The surface this binder covers is a patchwork of helices, strands and loops on a SnoaL-like domain-containing protein. It includes hydrophobic side chains, a pair of acidic residues on one helix, and loops bearing arginine and glycine.

Target sequence: MGDALKDTRAAVEAYLAALNAHDADAVAACVAEDFVNEHTSSLGRSRSGRAEYRAALTGFLEDFGDLHYLPERFLVDGESAAVPYVMTFRMRSAGDRPVRVRGVFVFTVAHGLITRRTDYWDSGEVQRQLA

The starting design is a helical minibinder of 94 residues, which meets the target through helix 1, helix 4 and the loop leading into helix 4.

Starting sequence: MSVIEEILQAVKYLVKRLEKDGNLSEESREKLRRLKEVVEEYKKGNMSEDEFFYEARDIVQELSELVPDSDSPRMIFFYFFILVKRYEAERERR

Folding the sequences together gives this model.
């Protein structure tokens, strides 16, 4: 019981650290080969498989300058975790305008690797800040 | 920065971003070449602000429909169309 919770939290923490380091290879190393990345917002692009996810990371990290996820809580239950976050970045296509988005990641972890990430966020927050 | 200057910068970023991806169809590459020409003609003073706007808007709209979802920089297109709405709103007040 306690070991599963620590393993789940460690996998998620490593993943967020890799994202915040802007290290696409390290990010890809944190997810399973059959990883599913799902977005609930129309502006997000869902990806299936580590290879497809890794291929998309380069453009994402370029377009979203100074990307940082600040986890507000880690709500861990077995092999699942929910992480409310604050995401900040500079939108490179918009002259490095700062953007701040609140959302929730939900993760599933198996064998120390993330098998699924669902990203719940509101694209309307971005629209209001860019208008 | 004026709305048209923001549009110019967004278009220039979009062109660079799509050229790097390398997965464009031939039709998309033709649209991109046309968009680059429009940018250069505007920068040279050979197009009015309105001419540049309508040309760029139409080409970017076509690109947004042609680029596969797997390769589409959705946030960049989204921002461009926010700027389109702003420019059109300013035109109505003139």
């Amino acid at each position: 019981m306690g070991d599963a919770l620590k393993d789940t939290r460690a996998a998620v923490e490593a993943y967020l650290a890799a994202l915040n380091a802007h290290d696409a290879d390290a990010v890809a190393a944190c997810v399973a080969e059959d990883f599913v990345n799902e977005h609930t917002s129309s502006l997000g692009r869902s990806r299936s498989g580590r290879a497809e996810y890794r291929a998309a990371l380069t453009g994402f990290l370029e377009d979203f300058g100074d990307l940082h996820y600040l986890p507000e809580r880690f709500l861990v239950d077995g092999e699942s975790a929910a992480v409310p976050y604050v995401m900040t970045f500079r939108m490179r296509s918009a002259g490095d305008r700062p953007v701040r988005v609140r959302g929730v990641f939900v993760f599933t972890v198996a064998h120390g690797l993330i098998t699924r990430r669902t990203d719940y966020w509101d694209s309307g927050e971005v629209q209001r800040q860019l208008a | 920065m004026s709305v048209i200057e923001e549009i110019l910068q967004a278009v220039k970023y979009l062109v660079k971003r799509l050229e790097k991806d390398g997965n464009l169809s031939e039709e998309s590459r033709e649209k991109l070449r046309r968009l680059k020409e429009v940018v250069e003609e505007y920068k040279k003073g050979n197009m009015s602000e309105d001419e540049f706007f309508y040309e760029a808007r139409d080409i970017v709209q076509e690109l947004s429909e042609l680029v596969p979802d797997s390769d589409s920089p959705r946030m960049i297109f989204f921002y461009f169309f926010i700027l389109v709405k702003r420019y059109e709103a300013e035109r109505e007040r003139r």

All structures and binding effects here are computed, not measured, and may be mistaken. Each mutant is built from and compared with the baseline, the best design up to that point. Mutations always refer to the binder.

If Y54R/D71T is applied, predicted binding stays about flat. Position 54, on helix 3, has no lasting contact with the target as either residue. At the start of helix 4, position 71 trades a glancing touch on target R45 for one on R47. Binder D69 gains a salt bridge to target R45, to no clear benefit, and the starting design remains the baseline.

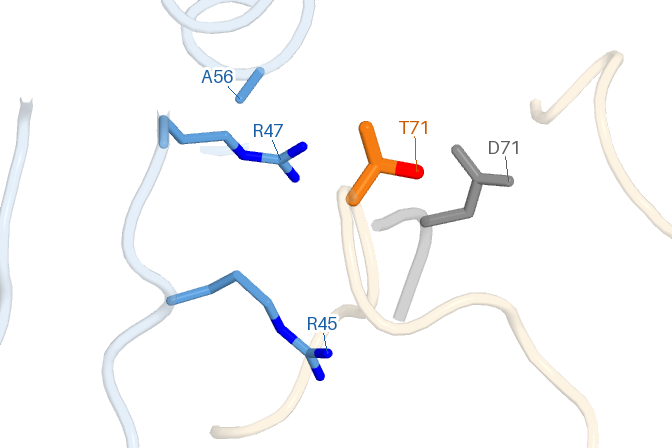
D71T, with the old side chain in gray, the new one in orange, and target R45, R47 and A56 in blue. These views use one predicted model apiece and draw its polar contacts as dashes; a bond that most other predictions lack is treated as absent in the text.

Relative to the baseline, F53S/M75I/I82D/R86K makes the modelled interaction weaker. On helix 4, M75 lies against target L43, F64, M91 and V126, and isoleucine no longer reaches V126. D82 gives up isoleucine's packing against target Q127 and L130, while K86 no longer sits near the like charge of target R97. Position 53 is off the interface, though losing its ring might unsettle the binder's fold. No one mutation can be singled out.

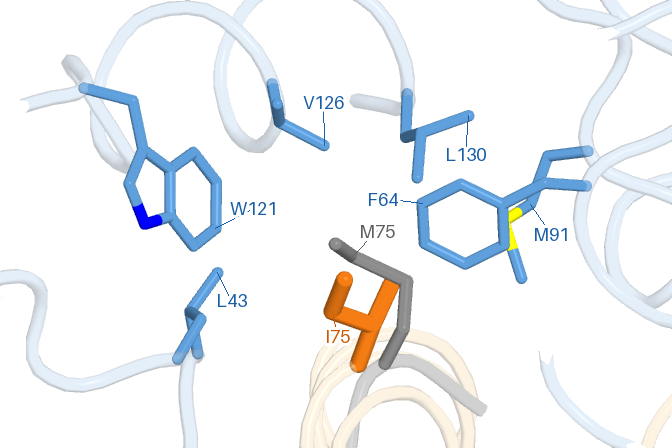
M75I among target L43, F64, M91 and V126.

With D69S/Y79M in place, the binder plausibly binds worse, according to the prediction. In the loop, serine loses the backbone hydrogen bond that D69 makes with target R45. On helix 4, methionine keeps tyrosine's contacts with target M91 and L130 but misses S93 and A94, so it may cover this patch less well than the broad ring.

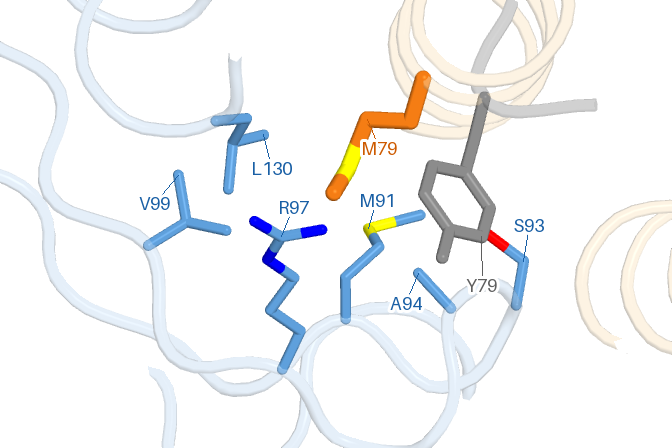
Y79M beside target M91, S93, A94 and L130.

The binder with D69G/S72T/I76T/R86F is predicted to fall far short of the baseline. It cannot be placed reliably on the target, so only the old contacts are available. Binder D69 and S72 make backbone hydrogen bonds with target R45, and binder I76 rests against target S93. Disturbing these could outweigh any relief from removing the charge of binder R86 near target R97.

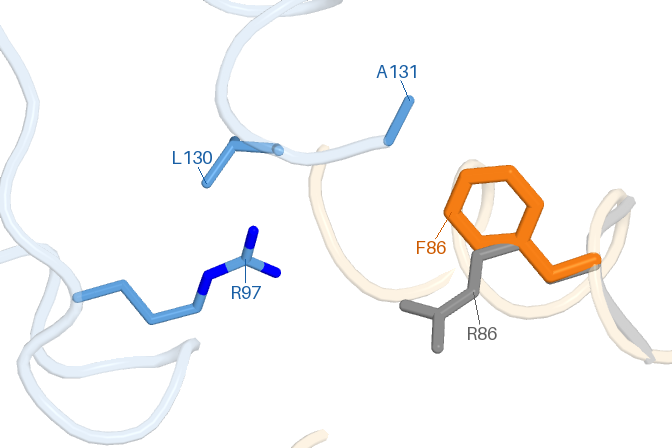
R86F, laid onto the baseline's pose, near target R97, L130 and A131.

When it comes to Y13H/S70P, computed binding gets much worse, again without a trustworthy arrangement of the complex. In the baseline, Y13 on helix 1 hydrogen-bonds to target D63 and leans on R92 and S93, spanning two parts of the surface. Histidine may be too short for that, and proline could distort the loop where binder S70 makes a backbone hydrogen bond with target R47.

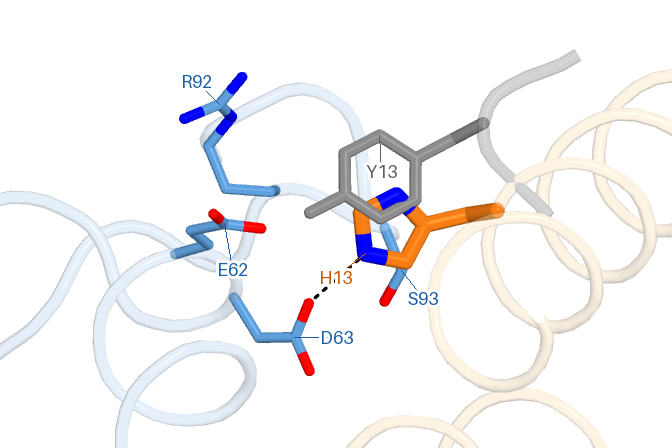
Y13H with target E62, D63, R92 and S93.

If Q9H/D71T/F78A/A89E is applied, binding is expected to go up. On helix 1, H9 hydrogen-bonds to the backbone of target R92 and G95, where glutamine has no stable contact. Binder T71 settles against target G44 and bonds to the backbone of R45, while binder S72 gains a hydrogen bond to target D63. Further along helix 4, A78 keeps contact with target L43 but loses Q127, and position 89 stays off the interface. D71T brings no gain alongside Y54R, so any benefit from it seems to depend on context. This mutant becomes the baseline.

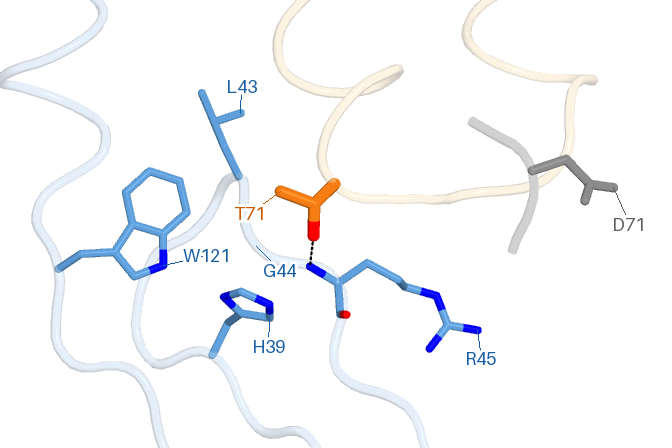
D71T near target G44, R45 and W121, with the old binder laid onto the new pose.

Compared with this baseline, D69G/T71D/S72H/A78S makes the predicted interaction far weaker. Glycine removes the salt bridge to target R45, and aspartate loses threonine's hold on target G44 and R45. Histidine abandons serine's place against target F60, D63 and F64, perhaps for lack of room. A new hydrogen bond from binder S78 to target Q127 apparently cannot compensate.

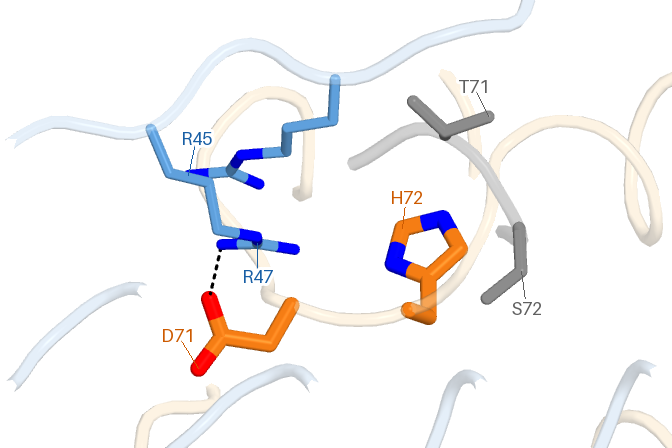
T71D/S72H near target R45 and R47, with the old binder laid onto the new pose.

With A10L/Y13N/R17Y/P73K in place, the binder is expected to bind much worse. Asparagine at 13 loses tyrosine's link between target D63 and the R92 loop. Tyrosine at 17 still hydrogen-bonds to target D63 but lacks the charge for arginine's salt bridge, and the bridge from binder K20 to target E62 also goes. Positions 10 and 73 have little contact before or after.

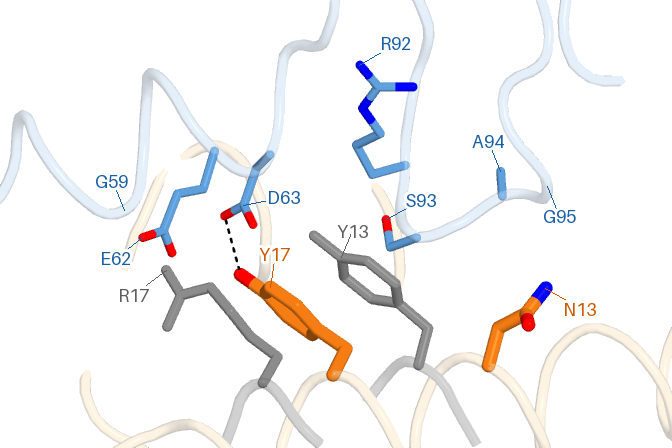
Y13N/R17Y with target E62, D63, R92 and S93.

The binder with E6H/A10L/Y13F/Y79L badly underperforms the baseline in the prediction, with no dependable placement. Phenylalanine at 13 lacks the hydroxyl for bonding to target D63, and leucine at 79 removes the ring lying against target S93, A94 and L130. These look likelier causes than positions 6 and 10, which only graze the target, although the effects cannot be separated.

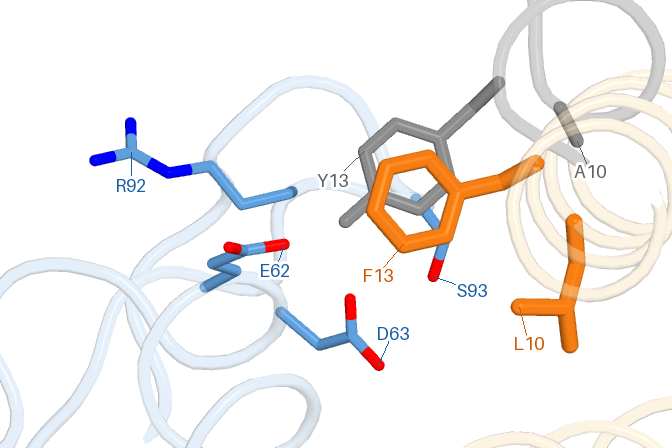
Y13F/A10L near target D63, R92 and S93.

As for R17E/Y79F, modelled binding drops sharply, and the complex's geometry is uncertain. Glutamate puts a negative charge where arginine pairs with target D63, which probably turns attraction into repulsion. Position 79 loses only a hydroxyl, but that may contribute too.

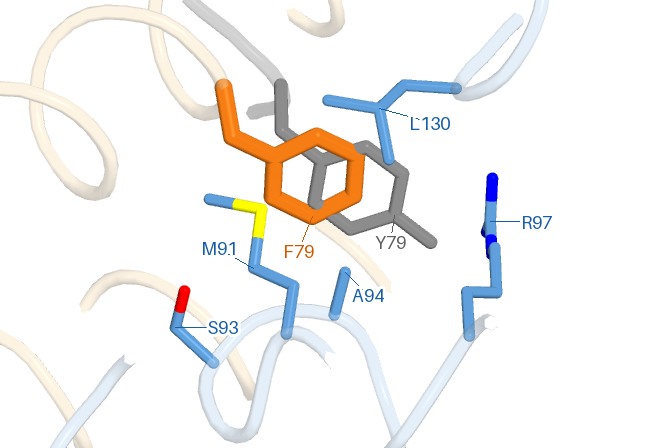
Y79F beside target M91, S93, A94 and L130.

If D69R/S70K is applied, predicted binding goes down steeply. Reversing the charge at 69 removes the salt bridge to target R45, and binder T71 and S72 lose their respective contact with target G44 and hydrogen bond to D63. Although binder K70 makes backbone hydrogen bonds with target R45 and R47, two added positive charges probably suit this arginine-bearing loop poorly.

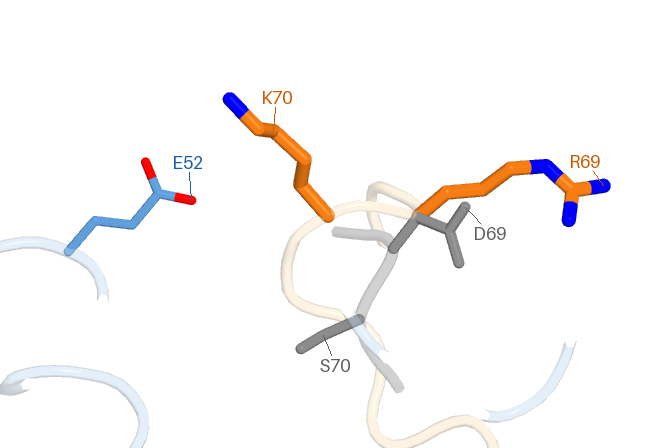
S70K/D69R with target E52, the old binder laid onto the new pose.

Relative to the baseline, Y13T/I76H makes the computed interaction far weaker, leaving no reliable structure to inspect. Threonine is probably too short to span target D63 and R92 as tyrosine does. On helix 4, I76 nestles against target D63 and S93, where a wider, more polar histidine may fit badly.

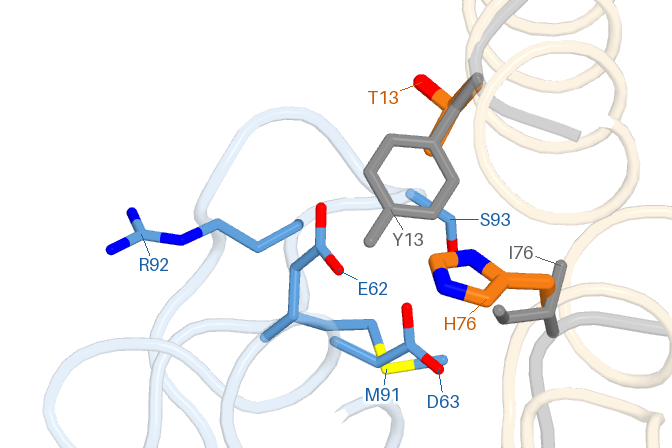
I76H/Y13T, laid onto the baseline's pose, with target D63, M91, R92 and S93.

With Y13S/T71L/S72N/I76T in place, the prediction is for much poorer binding, with no settled position on the target. Serine removes the ring at 13, leucine lacks threonine's hydroxyl for bonding to the backbone of target R45, and positions 72 and 76 both change beside target D63. Any of these could be costly.

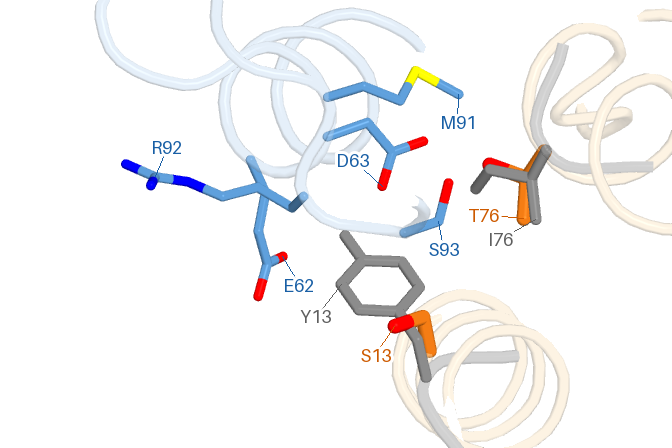
Y13S/I76T near target D63, M91, R92 and S93.

The binder with K20R/R74K is predicted to underperform the baseline. Both swaps conserve charge, and position 20 keeps its salt bridge to target E62. On helix 4, however, R74 hydrogen-bonds to the backbone of target S42 and G44, whereas lysine holds only S42 and stops packing against R45. This suggests that arginine's forked head offers something charge alone does not.

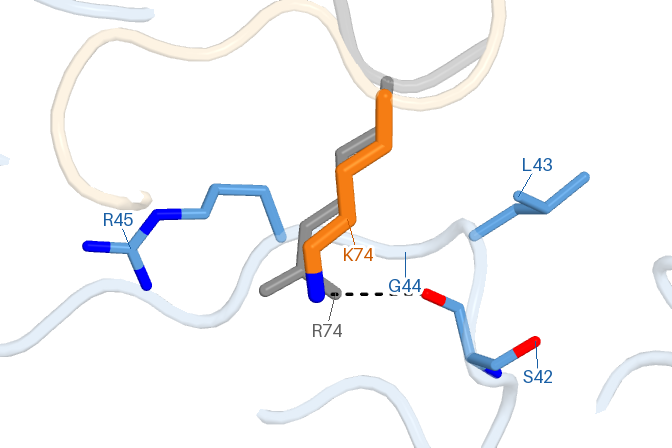
R74K along target S42, L43, G44 and R45.

Now, when it comes to N46E/I82D, computed binding gets better. The contacts do not explain why: loop position 46 stays off the interface, and D82 gives up packing against target Q127 and A131, merely brushing Q127. I82D also appears in an earlier mutant that fared worse, so it cannot be called helpful in itself. Both mutations join the baseline.

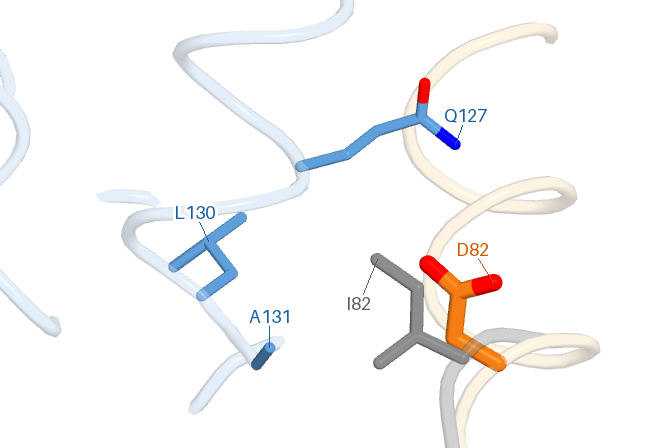
I82D beside target Q127, L130 and A131.

If S72K/R74E is applied, binding is expected to go down. Glutamate at 74 turns a like-charge pairing with target R45 into a salt bridge, but forfeits arginine's hydrogen bonds to the target backbone. Lysine leaves serine's niche by target F60, D63 and F64, and binder T71 loses its grip too. The new charge pair seems not to repay those losses.

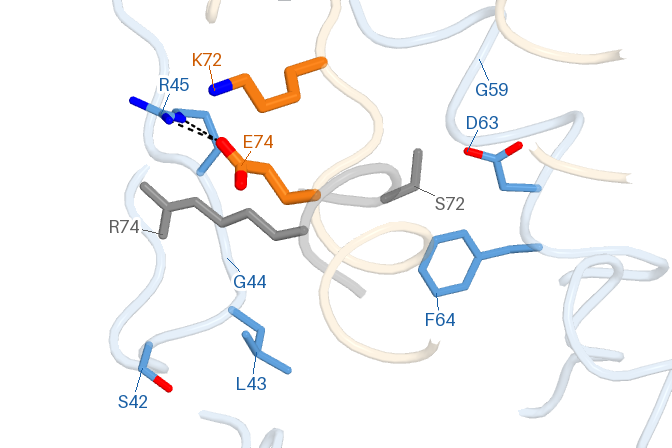
R74E/S72K with target S42, G44, R45, D63 and F64.

Against the baseline, H9Y/S72V makes the modelled interaction weaker. Tyrosine lies against target S93 and G95 without histidine's hydrogen bonds to the backbone. Valine has no hydroxyl to offer target D63 and makes no lasting contact. Binder T71 again loses its hold on target G44, R45 and W121, hinting that serine at 72 helps position its neighbor.

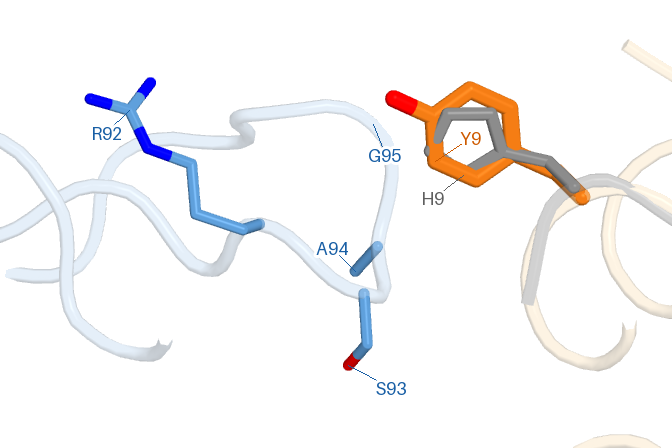
H9Y beside target R92, S93, A94 and G95.

With P73M/M75V in place, the binder plausibly binds better, going by the prediction. Valine keeps target L43 and F64, exchanging W121 and V126 for M91, which binder I76 now reaches too. Position 73 goes from grazing target D63 to no stable contact, though replacing proline could alter the start of helix 4. Isoleucine at 75 touches the same residues as valine in an earlier mutant that fared worse, so these contacts alone do not explain the gain. Both mutations are carried forward.

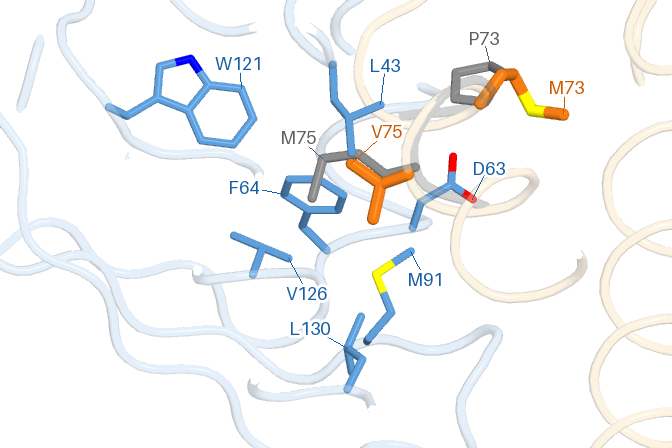
M75V/P73M among target L43, D63, F64, M91, W121 and V126.

The binder with E6V/H9N roughly matches the baseline in predicted binding. Valine loses the salt bridge to target R97, and asparagine loses histidine's contact with target G95, suggesting that this end of helix 1 contributes little in this design. The baseline stays as it is.

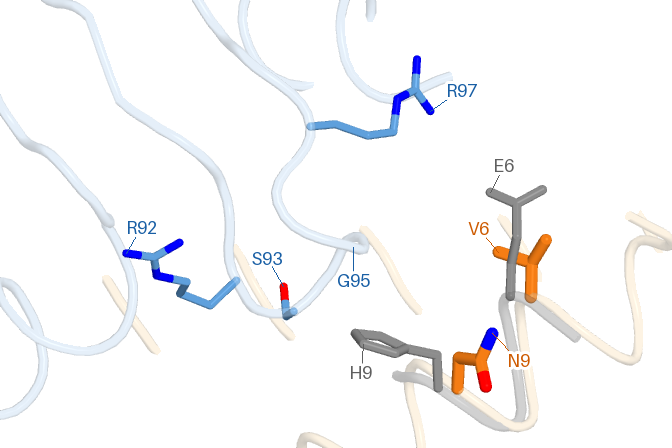
H9N/E6V near target R92, S93, G95 and R97.

The best design overall therefore carries Q9H/N46E/D71T/P73M/M75V/F78A/I82D/A89E. It is predicted to bind far better than the start, with a confidently modelled interface.

Final sequence: MSVIEEILHAVKYLVKRLEKDGNLSEESREKLRRLKEVVEEYKKGEMSEDEFFYEARDIVQELSELVPDSTSMRVIFAYFFDLVKRYEEERERR

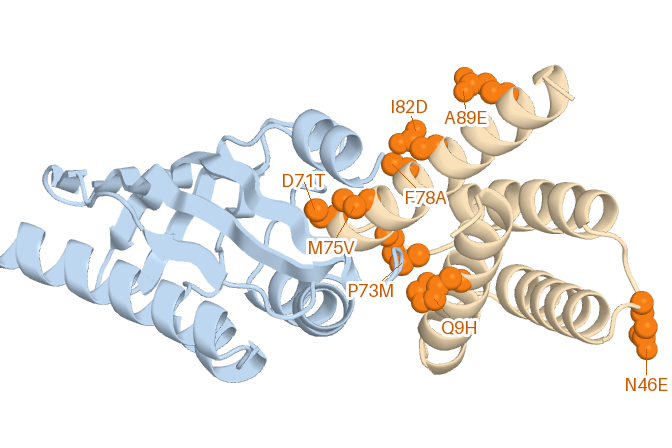
The final complex, with the target in pale blue, the binder in pale orange, and side chains that differ from the start as orange spheres.

Every mutant changes several residues, so what the target wants at any one position is an inference. On binder helix 1, the predictions favor tyrosine at 13, linking target D63 to R92 and S93, and positive side chains at 17 and 20 facing target D63 and E62. Around the start of helix 4, they favor aspartate at 69 for target R45, threonine at 71 and arginine at 74 for that target loop's backbone, and a small, hydrogen-bonding serine at 72 beside target D63.

Further along helix 4, they favor hydrophobic packing: valine at 75 against target L43, F64 and M91, isoleucine at 76 against target M91 and S93, and tyrosine at 79 across target S93, A94 and L130. Binder positions 78 and 82 do not appear to need large hydrophobic side chains. The predictions argue against replacing Y13, enlarging S72, making I76 polar, or reversing the charges at binder positions 17, 69 and 74.